# Fitting an antibody to a DUF3310 domain-containing protein

A helical proline lies among the polar and charged side chains of this site on a DUF3310 domain-containing protein, and the starting antibody Fv rests two aromatic rings against it. Nothing here is measured: structures and binding outcomes alike are a model's predictions.

Target: MMAELAAPATQGPQGPRKHAHYHKPCPYPSIDVYRVLELFNVVDPCIQHAVKKLLVAGGRGQKDITKDIQESIDTLIRWQEMRAEETR

Starting design: VH: QVQLQQSGPRLVRPSQTLSLTCAISGDSLSKGVHYWSWIRQSPSRGLEWLGRTFVLDSDLNKYAVSVESRITVNPDTSRNQFTLQLNSVTPEDTALYYCAREGGGPKGGIYFDYWGQGTLVTVSS VL: QSALTQPASVSGSPGQSITISCTGTSSDARYFNYVHWYQQHPDKAPKVLLYEVNKRPSGVSSRFSGSKSGNTASLTISGLQAEDQADYHCQSRLRNNTLVFGGGTKLTVL

Binder residues carry VH or VL, and unprefixed residues belong to the target. Numbering is sequential along each chain. Each candidate is made from the running best and compared with it, and its mutations carry forward only if it wins.

## Around H49 and W79

The first candidate changes VH D to W at position 57 and I to F at 110, plus VL Y to K at 31 and R to Y at 95. VH D57 hydrogen-bonds to H49 and pairs with K52, VH I110 rests on V43, and both VL residues graze E38. Does this improve binding?

No, a large regression is predicted, with no reliable pose. Losing the K52 salt bridge is one plausible cause.

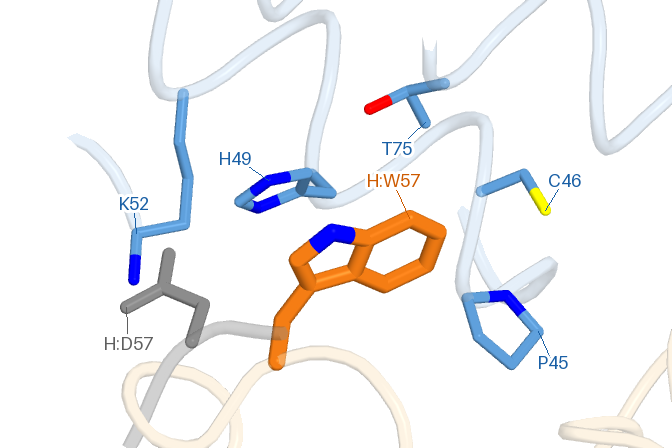
VH D to W at position 57 near H49 and K52, with the old side chain gray, the new one orange and target residues blue. Throughout, dashed lines are the polar contacts of just the one model drawn; a bond that most other predictions lack is treated as absent in the text.

Is it an upgrade to mutate VH H to Y at position 34, L to S at 56, D to M at 57 and P to H at 106? In order, the originals brush P45 and M82, lean on R78, engage H49 and K52, and lie against I47 and W79.

No, the model predicts a steep downgrade and cannot place the antibody with confidence. The acid facing K52 is again missing, though lost hydrophobic packing could also matter.

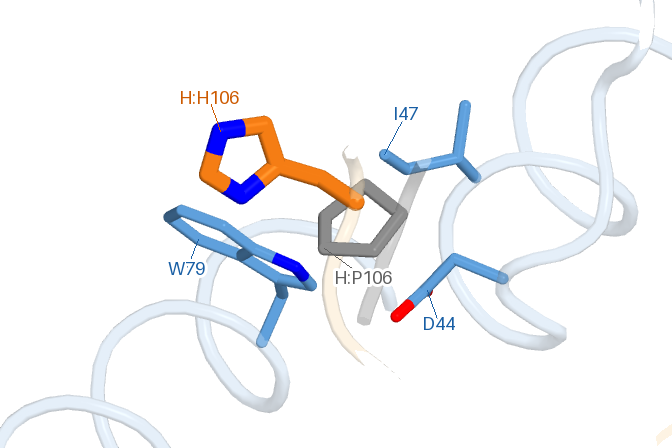
VH P to H at position 106, beside D44, I47 and W79.

## R78 and the P45 surface

VH K31 forms a salt bridge with E85, while VH V33 sits against C46, R78 and M82. Do K to R at position 31 and V to G at 33 make the binder less effective?

No, it is predicted to be more effective and becomes the running best. VH R31 lies against R78 despite their like charges, and VH G33 makes only faint contact. The VH G32 backbone gains a hydrogen bond to R78, perhaps because removing the valine lets the loop settle differently.

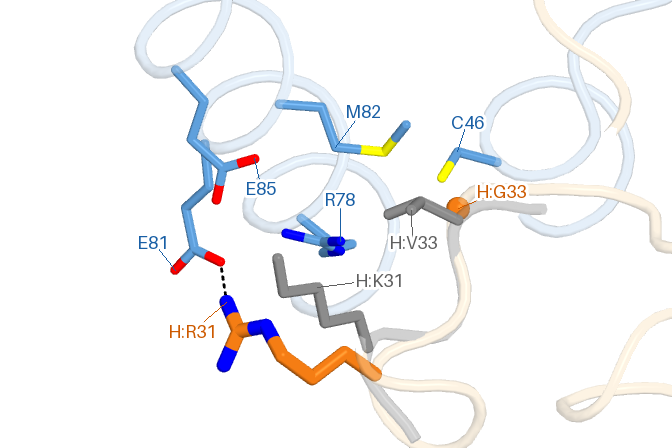
VH V to G at position 33 and K to R at 31, with C46, R78, M82 and E85.

VH F54 covers P45 and H49, whereas VL S27 has no lasting contact. With VH F to V at position 54 and VL S to T at 27, should the design keep, gain or lose binding?

It is predicted to lose binding. VH V54 scarcely reaches P45 and leaves H49, although VH L56 picks up P45 and C46. Valine is probably too short to replace the ring.

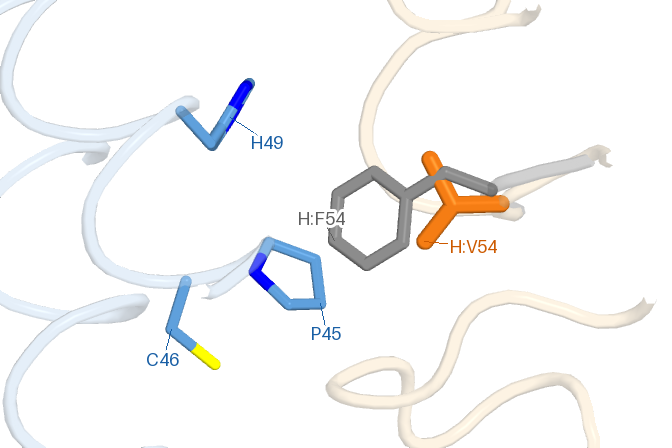
VH F to V at position 54, facing P45, C46 and H49.

## From D44 to E86, and across to K52

The next candidate changes VH Y to F at position 35, G to K at 103, P to R at 106 and G to V at 108. The tyrosine meets P45 and hydrogen-bonds to Q48, the proline rests on I47 and W79, and the glycines make little or no contact. How does this rate?

Beneficial, the model predicts, and all four mutations carry forward. VH K103 and VH R106 both form salt bridges with E86, while the VH G105 backbone bonds to D44. VH F35 keeps P45 without the Q48 bond. The added charge pairing may explain the gain, but no mutation is isolated.

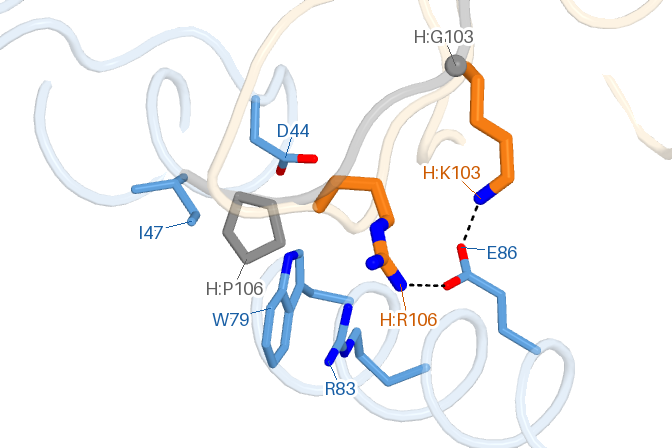
VH P to R at position 106 and G to K at 103, with W79, R83 and E86.

VH F35 now rests on P45, and the VH G105 backbone bonds to D44 and R83. Do F to H at position 35 and G to A at 105 improve binding?

No, the computed regression is large. VH H35 still meets P45, but VH A105 loses the backbone bonds and VH R106 loses E86. The added methyl may disturb the loop, or polar histidine may suit the proline surface less well.

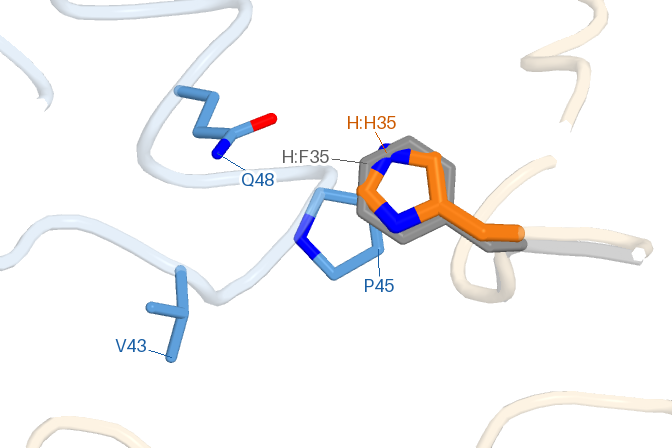
VH F to H at position 35, near V43, P45 and Q48.

VH D59 hydrogen-bonds to Y34, lies against it and pairs with K52. VL R30 bonds to the L39 backbone. Is VH D to I at position 59, with VL R to K at 30, an upgrade?

No, a major downgrade is predicted. VH I59 contacts Y34 and K52 but cannot offset the lysine's charge, a likely cost. VL K30 loses steady contact, and the VH R106 bridge to E86 also disappears.

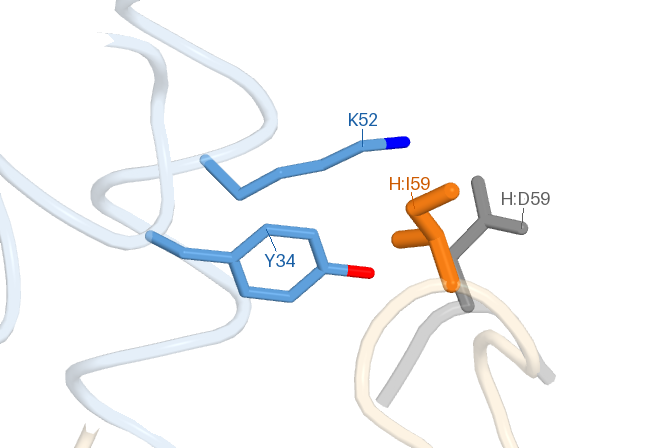
VH D to I at position 59, beside Y34 and K52.

VH L56 leans on H49, and VH R106 pairs with E86 close to the positive R83. Do L to V at position 56 and R to W at 106 make the binder less effective?

Yes, far less effective in the model. VH V56 retains H49, and VH W106 lies on I47 and W79, as the original proline does. That packing apparently fails to repay the lost salt bridge and the hydrogen bonds lost elsewhere, to D44 and Y34.

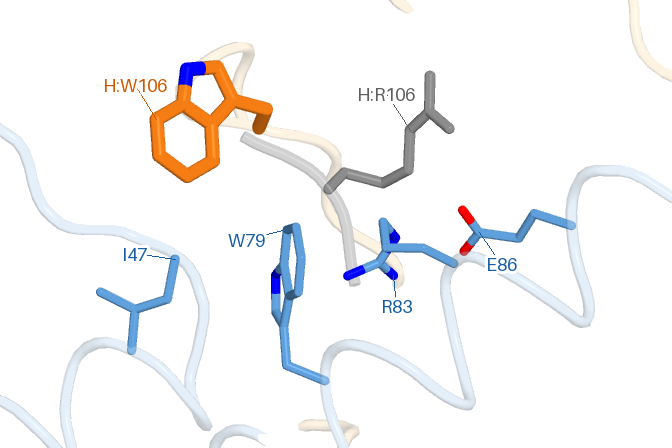
VH R to W at position 106, with I47, W79, R83 and E86.

## The N41 to D44 loop and its neighbors

VL A29 has no steady contact, while VL R93 bonds to N41 and rests on V43. Would A to V at position 29 and R to I at 93 keep, gain or lose binding?

A gain is predicted, making this the running best. VL I93 keeps V43 without the N41 bond, and VL V29 stays off the target. Elsewhere, VH K62 pairs with E38 and VH F35 reaches Q48. Isoleucine plausibly suits the nonpolar V43, although the benefit could be indirect.

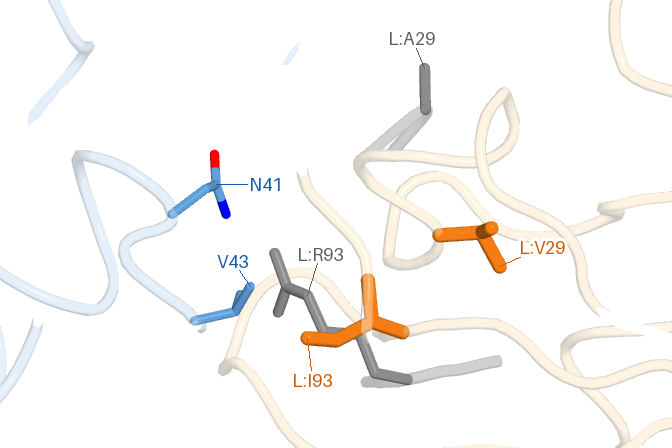
VL R to I at position 93 and A to V at 29, with N41 and V43.

VH F54 spans P45 and H49, and VH D59 engages Y34 and K52. How do F to L at position 54 and D to N at 59 rate?

Very harmful, by prediction. VH L54 retains only P45, and VH N59 only its packing against Y34. These conservative-looking mutations remove a ring and a charge, and either loss would fit the earlier results at these positions.

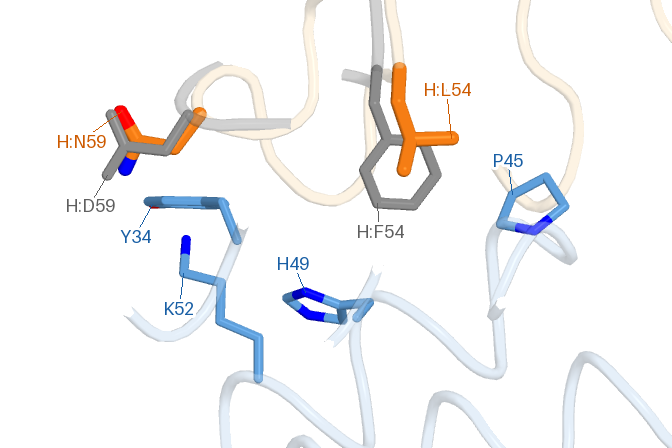
VH D to N at position 59 and F to L at 54, with Y34, P45, H49 and K52.

Another candidate combines VH F to Y at position 35, K to G at 103 and G to T at 104 with VL R to G at 30. In order, the originals meet P45 and Q48, pair with E86, skim D44, R83 and E86, and bond to N41. Is binding improved?

No, a regression is expected. VH Y35 bonds to Q48 and VH T104 to D44, but neither new glycine holds the target. Giving up those E86 and N41 contacts may outweigh the new bonds.

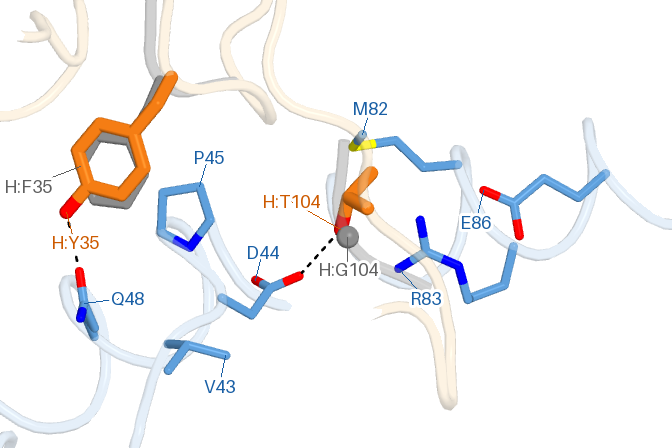
VH F to Y at position 35 and G to T at 104, with D44, P45, Q48 and M82.

VH R31 lies against the like-charged R78, and VL N97 bonds to the backbones of L37 and V42. Is VH R to Q at position 31, with VL N to Y at 97, an upgrade?

No, it is a large predicted downgrade. VH Q31 keeps R78 without the repulsion, and VL Y97 adds contacts with E38, V43 and Q48. These local changes do not explain the result, though losing the VH K62 bridge to E38 may contribute.

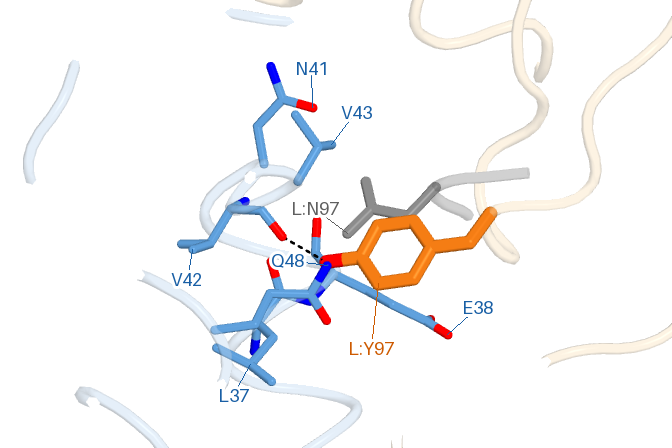
VL N to Y at position 97, among L37, E38, V42, V43 and Q48.

## R83 and the Q48 to K52 helix face

VH V55 and VH K107 have no stable contacts, and VH V108 only brushes N41 and V43. Do V to A at position 55, K to S at 107 and V to G at 108 make the binder less effective?

No, it is modelled as more effective, and these mutations are kept. The new residues make almost no contact, but VH D59 and VH L60 now press against K52, and the VH G104 backbone bonds to R83. Smaller side chains may help their neighbors settle.

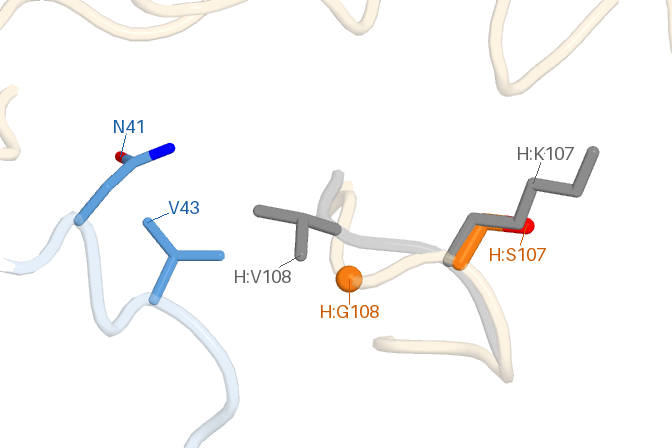
VH V to G at position 108 and K to S at 107, with N41 and V43.

VH L60 lies across Q48, H49 and K52, while VL N97 meets E38 and bonds to the V42 backbone. Should VH L to R at position 60 and VL N to S at 97 keep, gain or lose binding?

A heavy loss is predicted. VH R60 meets Y34 and bonds to Q48 but leaves H49 and K52, while VL S97 loses the V42 bond. Arginine may be unwelcome near K52, and serine may be too short.

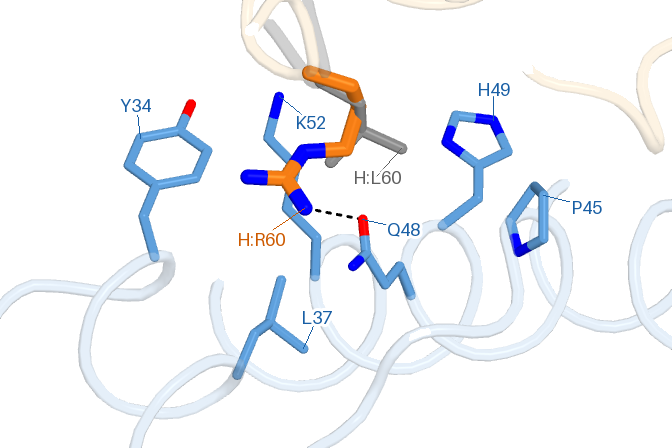
VH L to R at position 60, with Y34, Q48, H49 and K52.

VH L56 and VH D57 both contact H49, the aspartate also pairs with K52, and VL Y31 grazes N41. How do VH L to F at position 56, VH D to S at 57 and VL Y to H at 31 rate?

Strongly harmful, the model says. VH F56 keeps H49, but VH S57 hardly reaches H49 or K52, and VL H31 has no steady contact. The missing salt bridge is again the leading suspect.

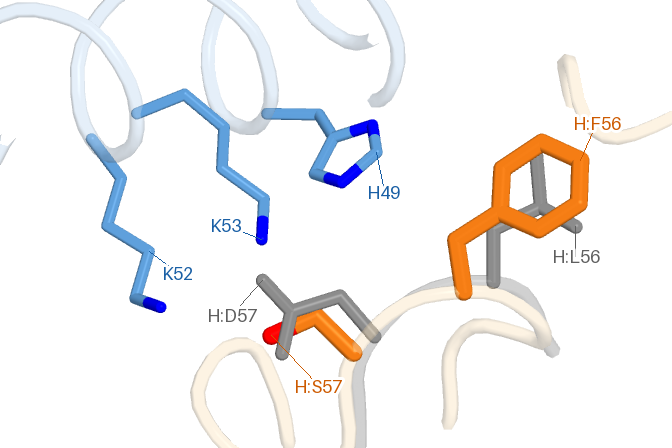
VH D to S at position 57 and L to F at 56, near H49, K52 and K53.

VH F35 rests on P45 and Q48, and the VH G104 backbone bonds to R83. Do F to Y at position 35 and G to T at 104 improve binding when VH K103 stays?

No, a regression is predicted. VH Y35 bonds to Q48 and VH T104 to D44, but the R83 bond goes and VH I110 leaves P45. The new bonds seem to come at the expense of fit, with either mutation possibly responsible.

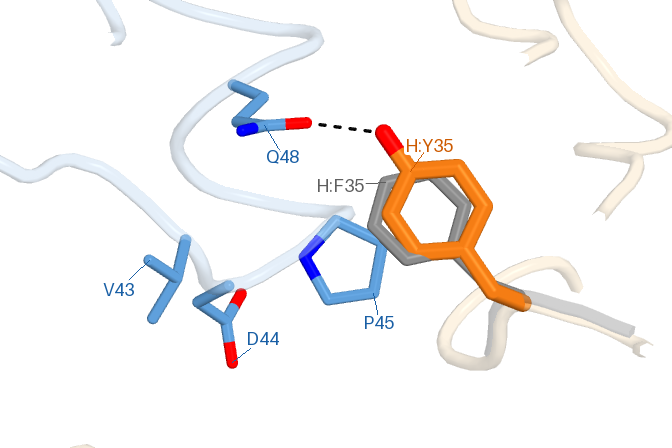
VH F to Y at position 35, with V43, D44, P45 and Q48.

VH R31 pairs with E85, VH L60 spans Q48, H49 and K52, and VH R106 lies on R83 and bonds to its backbone. Are R to T at position 31, L to G at 60 and R to Y at 106 an upgrade?

No, a severe downgrade is predicted, without a dependable pose. Changing contacts in all three VH loops probably removes too much support.

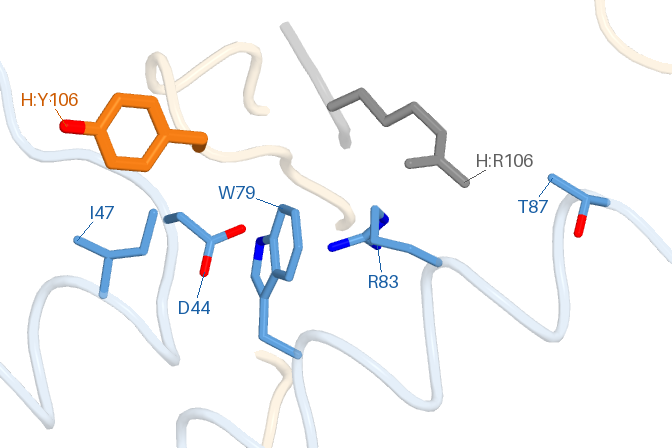
VH R to Y at position 106, laid onto the earlier design's pose near I47, W79 and R83.

## What the target asks of a binder

The best design overall is the candidate that introduces VH A55, VH S107 and VH G108. It inherits VH R31, G33, F35, K103 and R106 and VL V29 and I93. Its modelled interface is confident, and it is predicted to bind far better than the start.

Final design: VH: QVQLQQSGPRLVRPSQTLSLTCAISGDSLSRGGHFWSWIRQSPSRGLEWLGRTFALDSDLNKYAVSVESRITVNPDTSRNQFTLQLNSVTPEDTALYYCAREKGGRSGGIYFDYWGQGTLVTVSS VL: QSALTQPASVSGSPGQSITISCTGTSSDVRYFNYVHWYQQHPDKAPKVLLYEVNKRPSGVSSRFSGSKSGNTASLTISGLQAEDQADYHCQSILRNNTLVFGGGTKLTVL

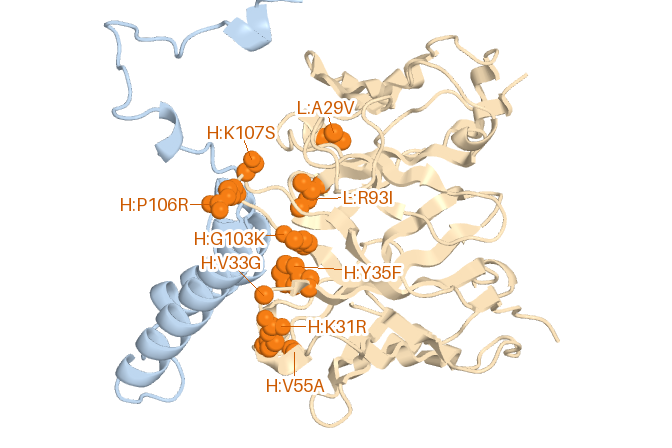
The whole final complex, with the target pale blue, the binder pale orange and side chains that differ from the start as orange spheres.

The predictions favor aspartates at VH 57 and 59 facing K52, phenylalanines at VH 35 and 54 against P45, and leucine at VH 60 across the helix face. Toward E85 and E86 they favor long basic side chains at VH 31, 103 and 106, with glycines at VH 104 and 105. They also favor a nonpolar residue at VL 93 against V43 and asparagine at VL 97 by the V42 backbone. Because the mutations come in groups, each preference is an inference.

The same predictions argue against neutralizing the acids beside K52, shrinking VH F54, enlarging those two glycines, or adding hydrogen bonds and bulk at the cost of existing contacts.